# A nanobody against an inhibitor I9 domain-containing protein

The target was an inhibitor I9 domain-containing protein from Agaricomycetes.

Target sequence: MSTQSTACIVVFKDHATQDQIDRYAEQINGGGGAVTARYDSVLKGFAATLTASQLQSFQGDDIIQYIEPDQVITIAPPGSDVQ

Starting nanobody, numbered sequentially rather than by an antibody scheme: QVQLQESGGGLVQAGGSLRLSCAASGRTFNIIIIGWFRQAPGKEREFVATVPVSSGRTVYADFVKGRFTLSRDNAKNMVYLQMNSLKPEDTAVYYCGALVREYYGTEYTFNDYWGQGTQVTVSS

All structures and mutation effects described here were computed, and none was measured.

## CDR1 and CDR2

Trial 1 made the mutation I33->W in the nanobody's CDR1, where the isoleucine lay against target L43 and Y66. Predicted binding was essentially unchanged, and the starting design remained the parent. In a shifted pose, the tryptophan touched target V42 and L43 and hydrogen-bonded to Y66. Contacts lost by binder F37, P52 and S55 may have offset these gains.

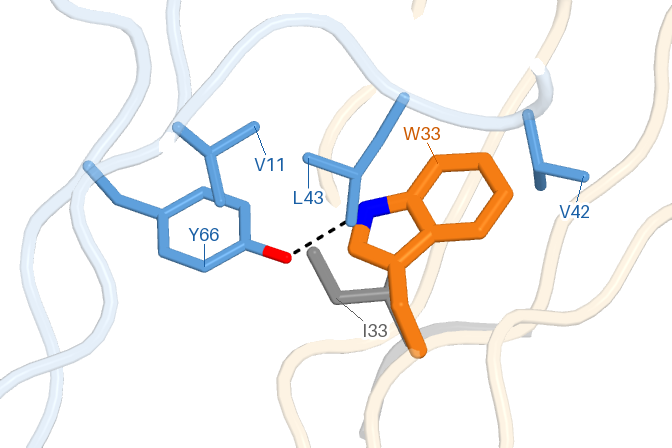
I33->W near target V42, L43 and Y66, with the old binder overlaid on the new pose (old side chain gray, new orange, target residues blue). Throughout, dashed lines are the polar contacts of just the one model drawn; the discussion ignores those that don't recur across predictions.

Trial 2, I32->R, replaced a CDR1 residue that rested on target I9. The mutation was predicted to improve binding and was carried forward. Arginine kept that contact while forming a salt bridge with target D70 and hydrogen bonds to the backbone of P69 and Q71. Its long stem and charged tip probably suited a spot where a hydrophobic strand residue adjoins an acidic loop.

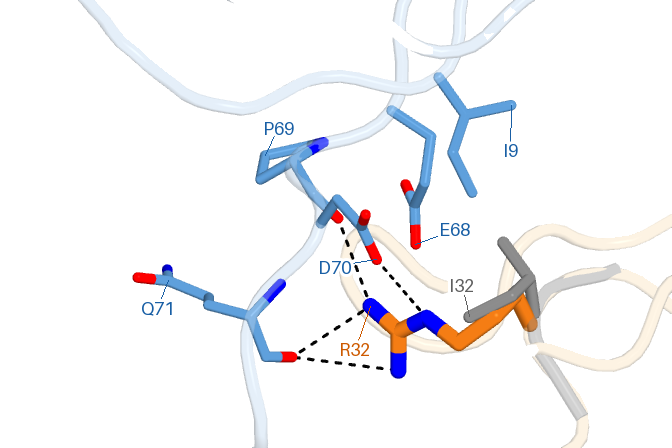
I32->R near target I9 and E68 to Q71, with the old binder overlaid on the new pose.

Trial 3 tested P52->N in CDR2, where proline sat against target Y66 and E68. The calculation disfavored it. Asparagine only grazed those residues, and binder R32 and V53 lost hydrogen bonds to target P69 and E68, respectively. In this parent, proline may have helped hold the loop against the strand.

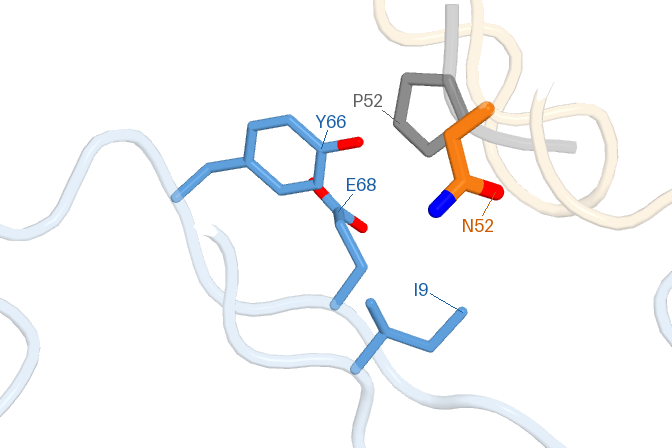
P52->N beside target I9, Y66 and E68.

In trial 4, F29->S changed a CDR1 residue with no consistent target contact. It was expected neither to help nor to hurt, and was not kept. Serine also stayed clear of the target, although the pose moved and binder V53 lost its backbone hydrogen bond to target E68.

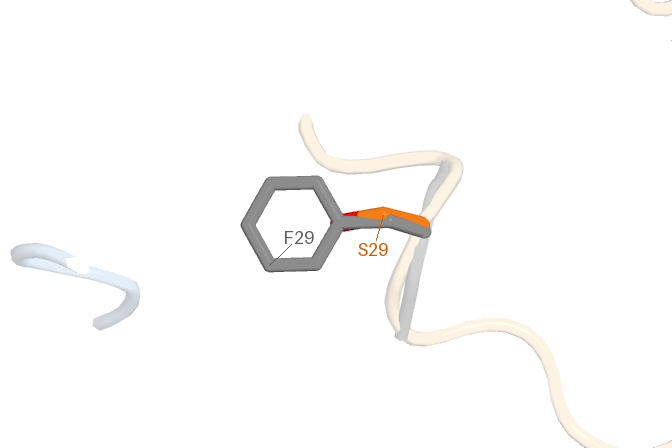
F29->S, with the old binder overlaid on the new pose and no target residue close enough to draw.

## Positions across the CDRs

Trial 5 combined T50->L + S54->N + L99->F + Y108->S. In CDR2, T50 brushed target L43 and Y66, and S54 made a backbone hydrogen bond to target E68. In CDR3, L99 lay on target I9 and Y39, while Y108 skimmed target D70. The set was predicted to impair binding and was dropped. The nanobody could not be placed reliably, so the contacts offered no explanation.

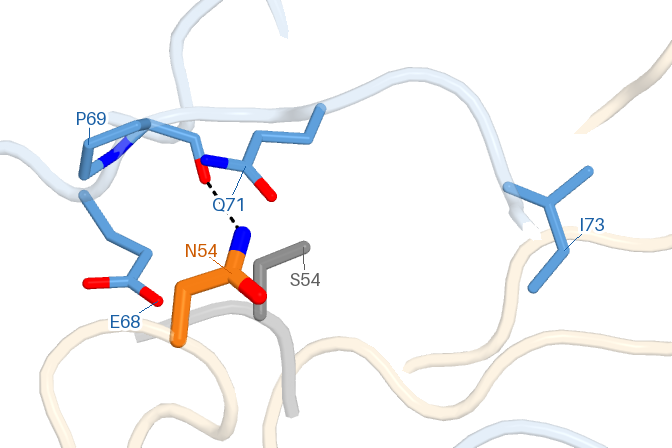
S54->N, one mutation of the set, with target E68, P69, Q71 and I73.

Trial 6 introduced R32->I + P52->N + V53->W + D112->E. R32 engaged target I9 and P69 to Q71, P52 lay against target Y66 and E68, and V53 made a backbone hydrogen bond to that same E68. D112, in CDR3, touched target S41. The calculation favored the combination, which became the parent.

In the new pose, I32 only grazed target I9, N52 hydrogen-bonded to target E68, and W53 had no lasting contact. E112 lay along target Y39, S41 and V42 and hydrogen-bonded to the backbone of S41, V42 and L43, despite the nearby negative charge of target D40. Glutamate's extra methylene plausibly brought its carboxylate within reach of the loop's backbone NH groups. No single mutation could be credited, however, and the set included both a reversal of trial 2 and the mutation disfavored in trial 3.

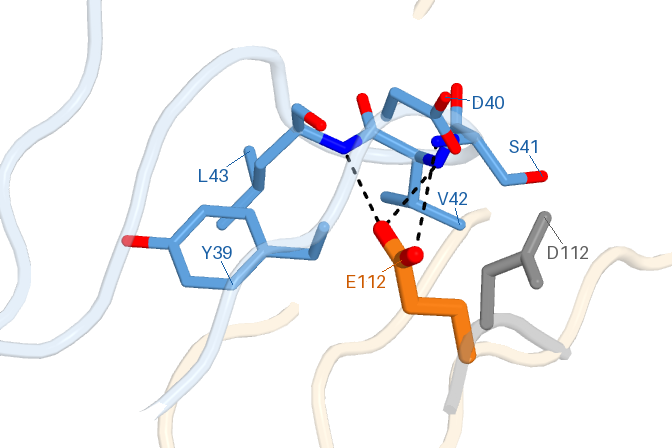
D112->E, one mutation of the set, beside target Y39 to L43.

## CDR3 and the target's Y39 to L43 segment

Trial 7 was G97->R, at the base of CDR3, where glycine made only glancing contact with target V42. This was expected to hurt, and the parent stood. Arginine hydrogen-bonded to target S41, but the pose shifted and framework F47 let go of target D14 and Q65. There may have been too little room for so large a side chain.

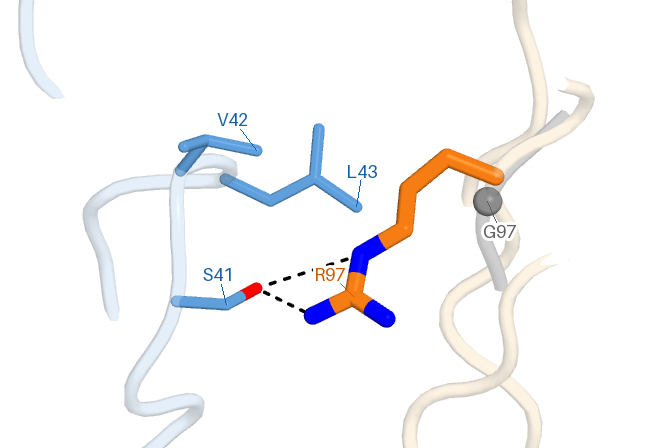
G97->R beside target S41, V42 and L43.

Trial 8 tested F110->D at a CDR3 position that leaned on target A37 and A47. Binding was predicted to improve, and the mutation was retained. With the pose adjusted, aspartate sat against target Y39 and hydrogen-bonded to it, while binder N30 reached target V72. Pairing a carboxylate with the tyrosine hydroxyl may have been worth more than laying a ring over small alanines.

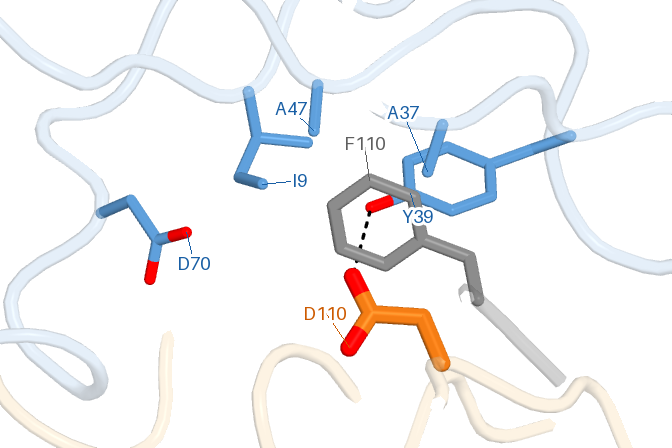
F110->D among target I9, A37, Y39, A47 and D70.

In trial 9, T106->D altered a CDR3 residue that had no regular contact with the target. The calculation was indifferent, so the parent was unchanged. Aspartate likewise found no partner.

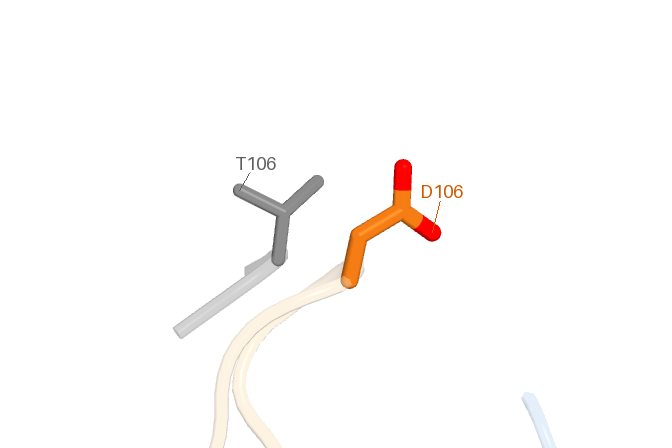
T106->D, with no target residue close enough to draw.

Trial 10 combined T28->S + I33->F + S55->W + E112->R. T28 skimmed target P78, I33 lay on target I9, L43 and Y66, and S55 brushed target E68 and Q71. E112 lay along target Y39, S41 and V42 and hydrogen-bonded to the backbone from D40 to L43. The set was strongly disfavored by the calculation and discarded. No dependable pose emerged. Arginine cannot accept backbone hydrogen bonds as a carboxylate does, which may have contributed, but its effect was not isolated.

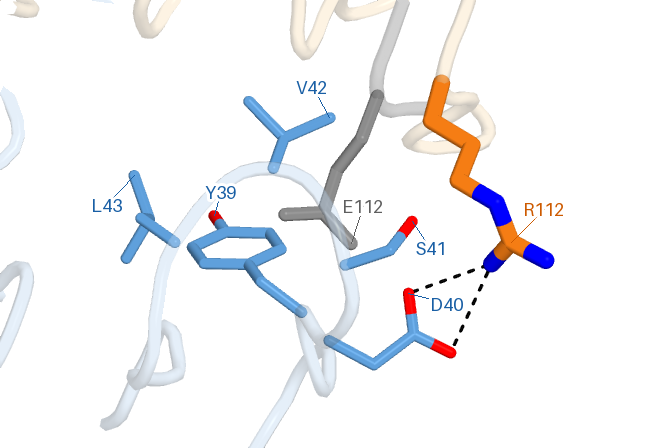
E112->R, one mutation of the set, with target Y39 to L43.

Trial 11 made E112->M alone, replacing the glutamate bonded to the target's D40 to L43 backbone. It was predicted to impair binding severely. Methionine touched only target V42, the pose shifted, and framework W114 lost its hydrogen bond to target S41. Similar length without the carboxylate seemed insufficient, even with the like charge near target D40 removed.

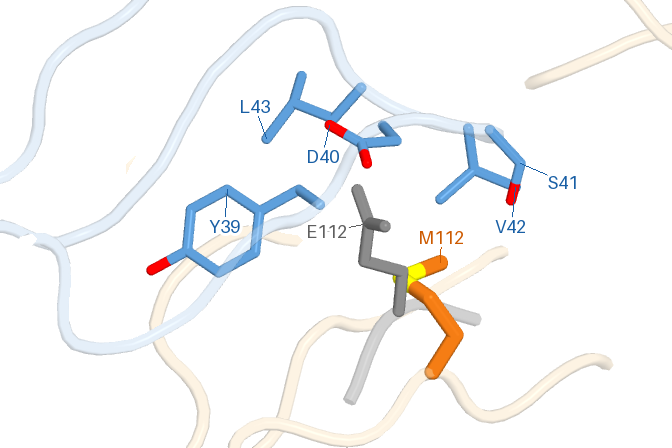
E112->M beside target Y39 to L43.

## The middle of CDR3 and the CDR2 flank

Trial 12, E107->Y, changed a CDR3 residue that did not steadily touch the target. It was expected to help and was adopted into the parent. Tyrosine made no stable contact either, but binder R101 gained a hydrogen bond to the backbone of target V72. Binder Y103 settled against target I73 and hydrogen-bonded to its backbone. The benefit was probably indirect, perhaps through the shape of CDR3 or the removal of a negative charge.

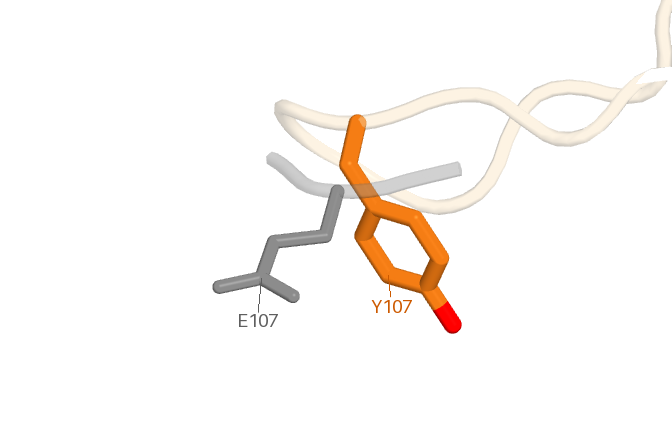
E107->Y, with no target residue near enough to be shown.

Trial 13 tried V59->L on the flank of CDR2, where valine rested on target Y66. Predicted binding stayed about level, and valine was kept. Leucine reached target Q65 as well, and binder R57 met target Y66. Meanwhile, binder I33 lost target I9 and binder F47 lost target D14 and Q65, so the changes may have cancelled out.

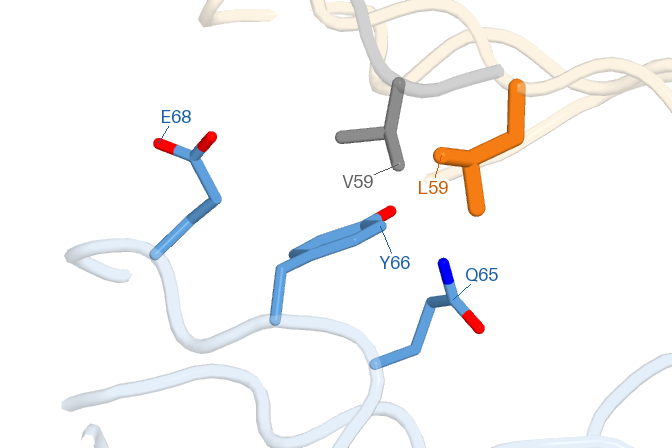
V59->L near target Q65, Y66 and E68.

## Contacts around target Y39, L43 and I73

Trial 14 brought together I33->M + S55->L + L99->M + Y103->F. I33 touched target I9, L43 and Y66, S55 grazed target E68 and Q71, and L99 sat on target Y39 and L43. Y103 lay along target I73 to P77, hydrogen-bonded to the I73 backbone. The combination was expected to hurt badly and was set aside.

M33 no longer touched target I9, L55 lay against target E68 and P69, and M99 kept leucine's partners. F103 lost the hydrogen bond and merely skimmed target V72 and I73. The missing hydroxyl may have loosened this part of CDR3, though the trial could not separate that from the other changes.

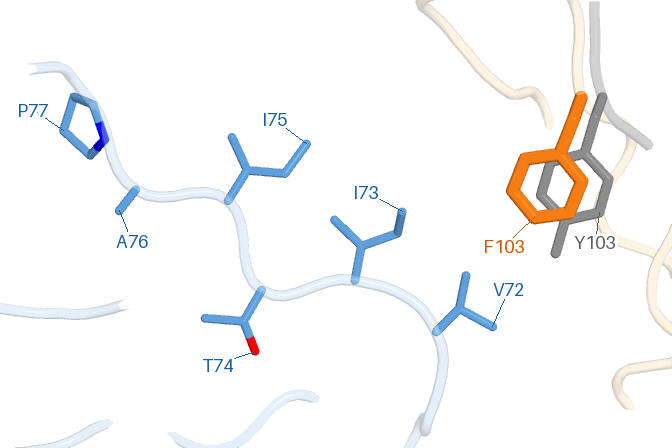
Y103->F, one mutation of the set, beside target V72 to P77.

Trial 15 tested L99->M by itself, at the leucine resting on target Y39 and L43. The calculation disfavored the mutation. Methionine touched the same residues, and binder I33 and F47 lost the same contacts as in the neutral trial 13, so the contacts did not readily explain the result. Branched leucine may simply have fitted more snugly than the flexible methionine.

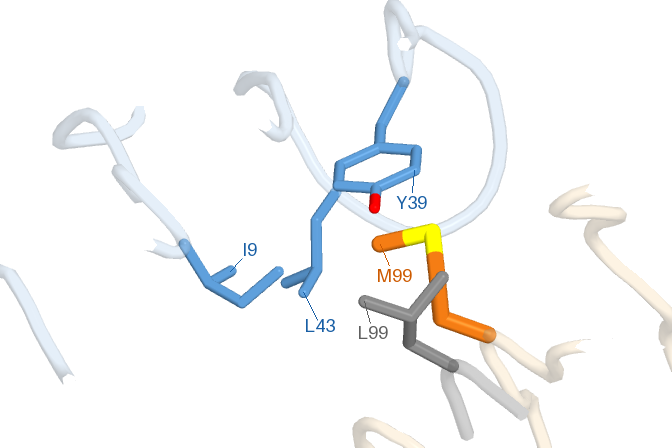
L99->M near target I9, Y39 and L43.

Trial 16 made E112->T, at the glutamate hydrogen-bonded along the target's D40 to L43 backbone. A large loss of binding was predicted. Threonine touched only target V42 and formed none of those bonds. Together with the methionine result, this suggested that the site needed both reach and a strong hydrogen-bond acceptor.

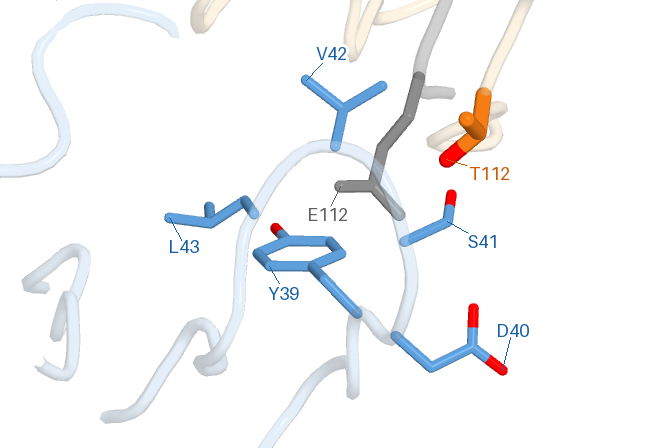
E112->T beside target Y39 to L43.

Trial 17 applied L99->F to the leucine lying against target Y39 and L43. It was predicted to impair binding sharply, and the parent stood. Phenylalanine kept target Y39 but lost L43 as the pose shifted. The rigid ring was probably too bulky for a space that leucine appeared to fit better than either replacement.

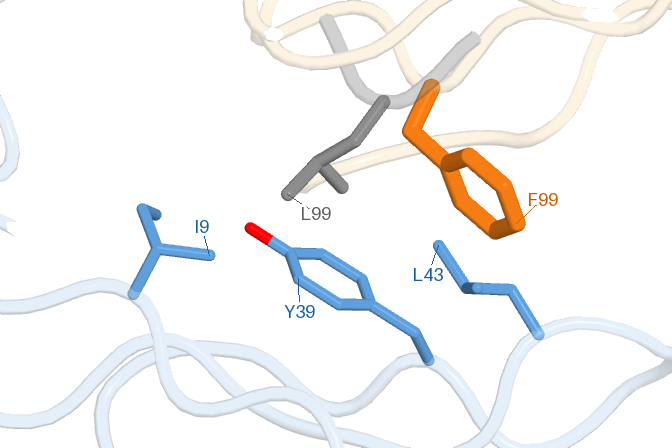
L99->F near target I9, Y39 and L43.

## The resulting complex

The best design came from trial 12 and differed from the start by P52->N + V53->W + E107->Y + F110->D + D112->E. It was predicted to bind far better than the starting nanobody, with a confidently modelled interface.

Final sequence: QVQLQESGGGLVQAGGSLRLSCAASGRTFNIIIIGWFRQAPGKEREFVATVNWSSGRTVYADFVKGRFTLSRDNAKNMVYLQMNSLKPEDTAVYYCGALVREYYGTYYTDNEYWGQGTQVTVSS

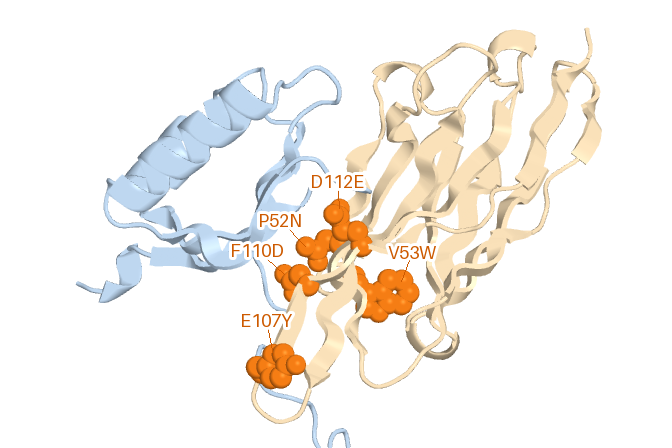
The whole final complex, with the target pale blue, the binder pale orange and the side chains that differ from the start as orange spheres.

## What this target wants from a binder

The predictions favored an interface centered on CDR3 and the target's Y39 to L43 segment. The clearest preferences were glutamate at binder position 112, bonded to the loop backbone, and leucine at 99, fitted against target Y39 and L43. Aspartate at 110 was preferred to phenylalanine, probably as a hydrogen-bond partner for target Y39.

Along the target's D70 to P77 stretch, the best model used binder R101 for a salt bridge with D70 and binder Y103 for packing and a backbone hydrogen bond. Neither was mutated alone, but tyrosine at 107 appeared to support both. Elsewhere, binder I32, I33, F37 and W114 covered the hydrophobic target residues I9, V42 and L43, while binder T50, N52, R57 and V59 met target Y66 and E68. Arginine at 32 was favored in the starting design but was not tested in the final one.

The calculations argued against methionine or threonine at 112, methionine or phenylalanine at 99, and arginine at 97. Asparagine at 52 was disfavored alone and was carried forward only within a combination, so it should not be assumed to help in another binder.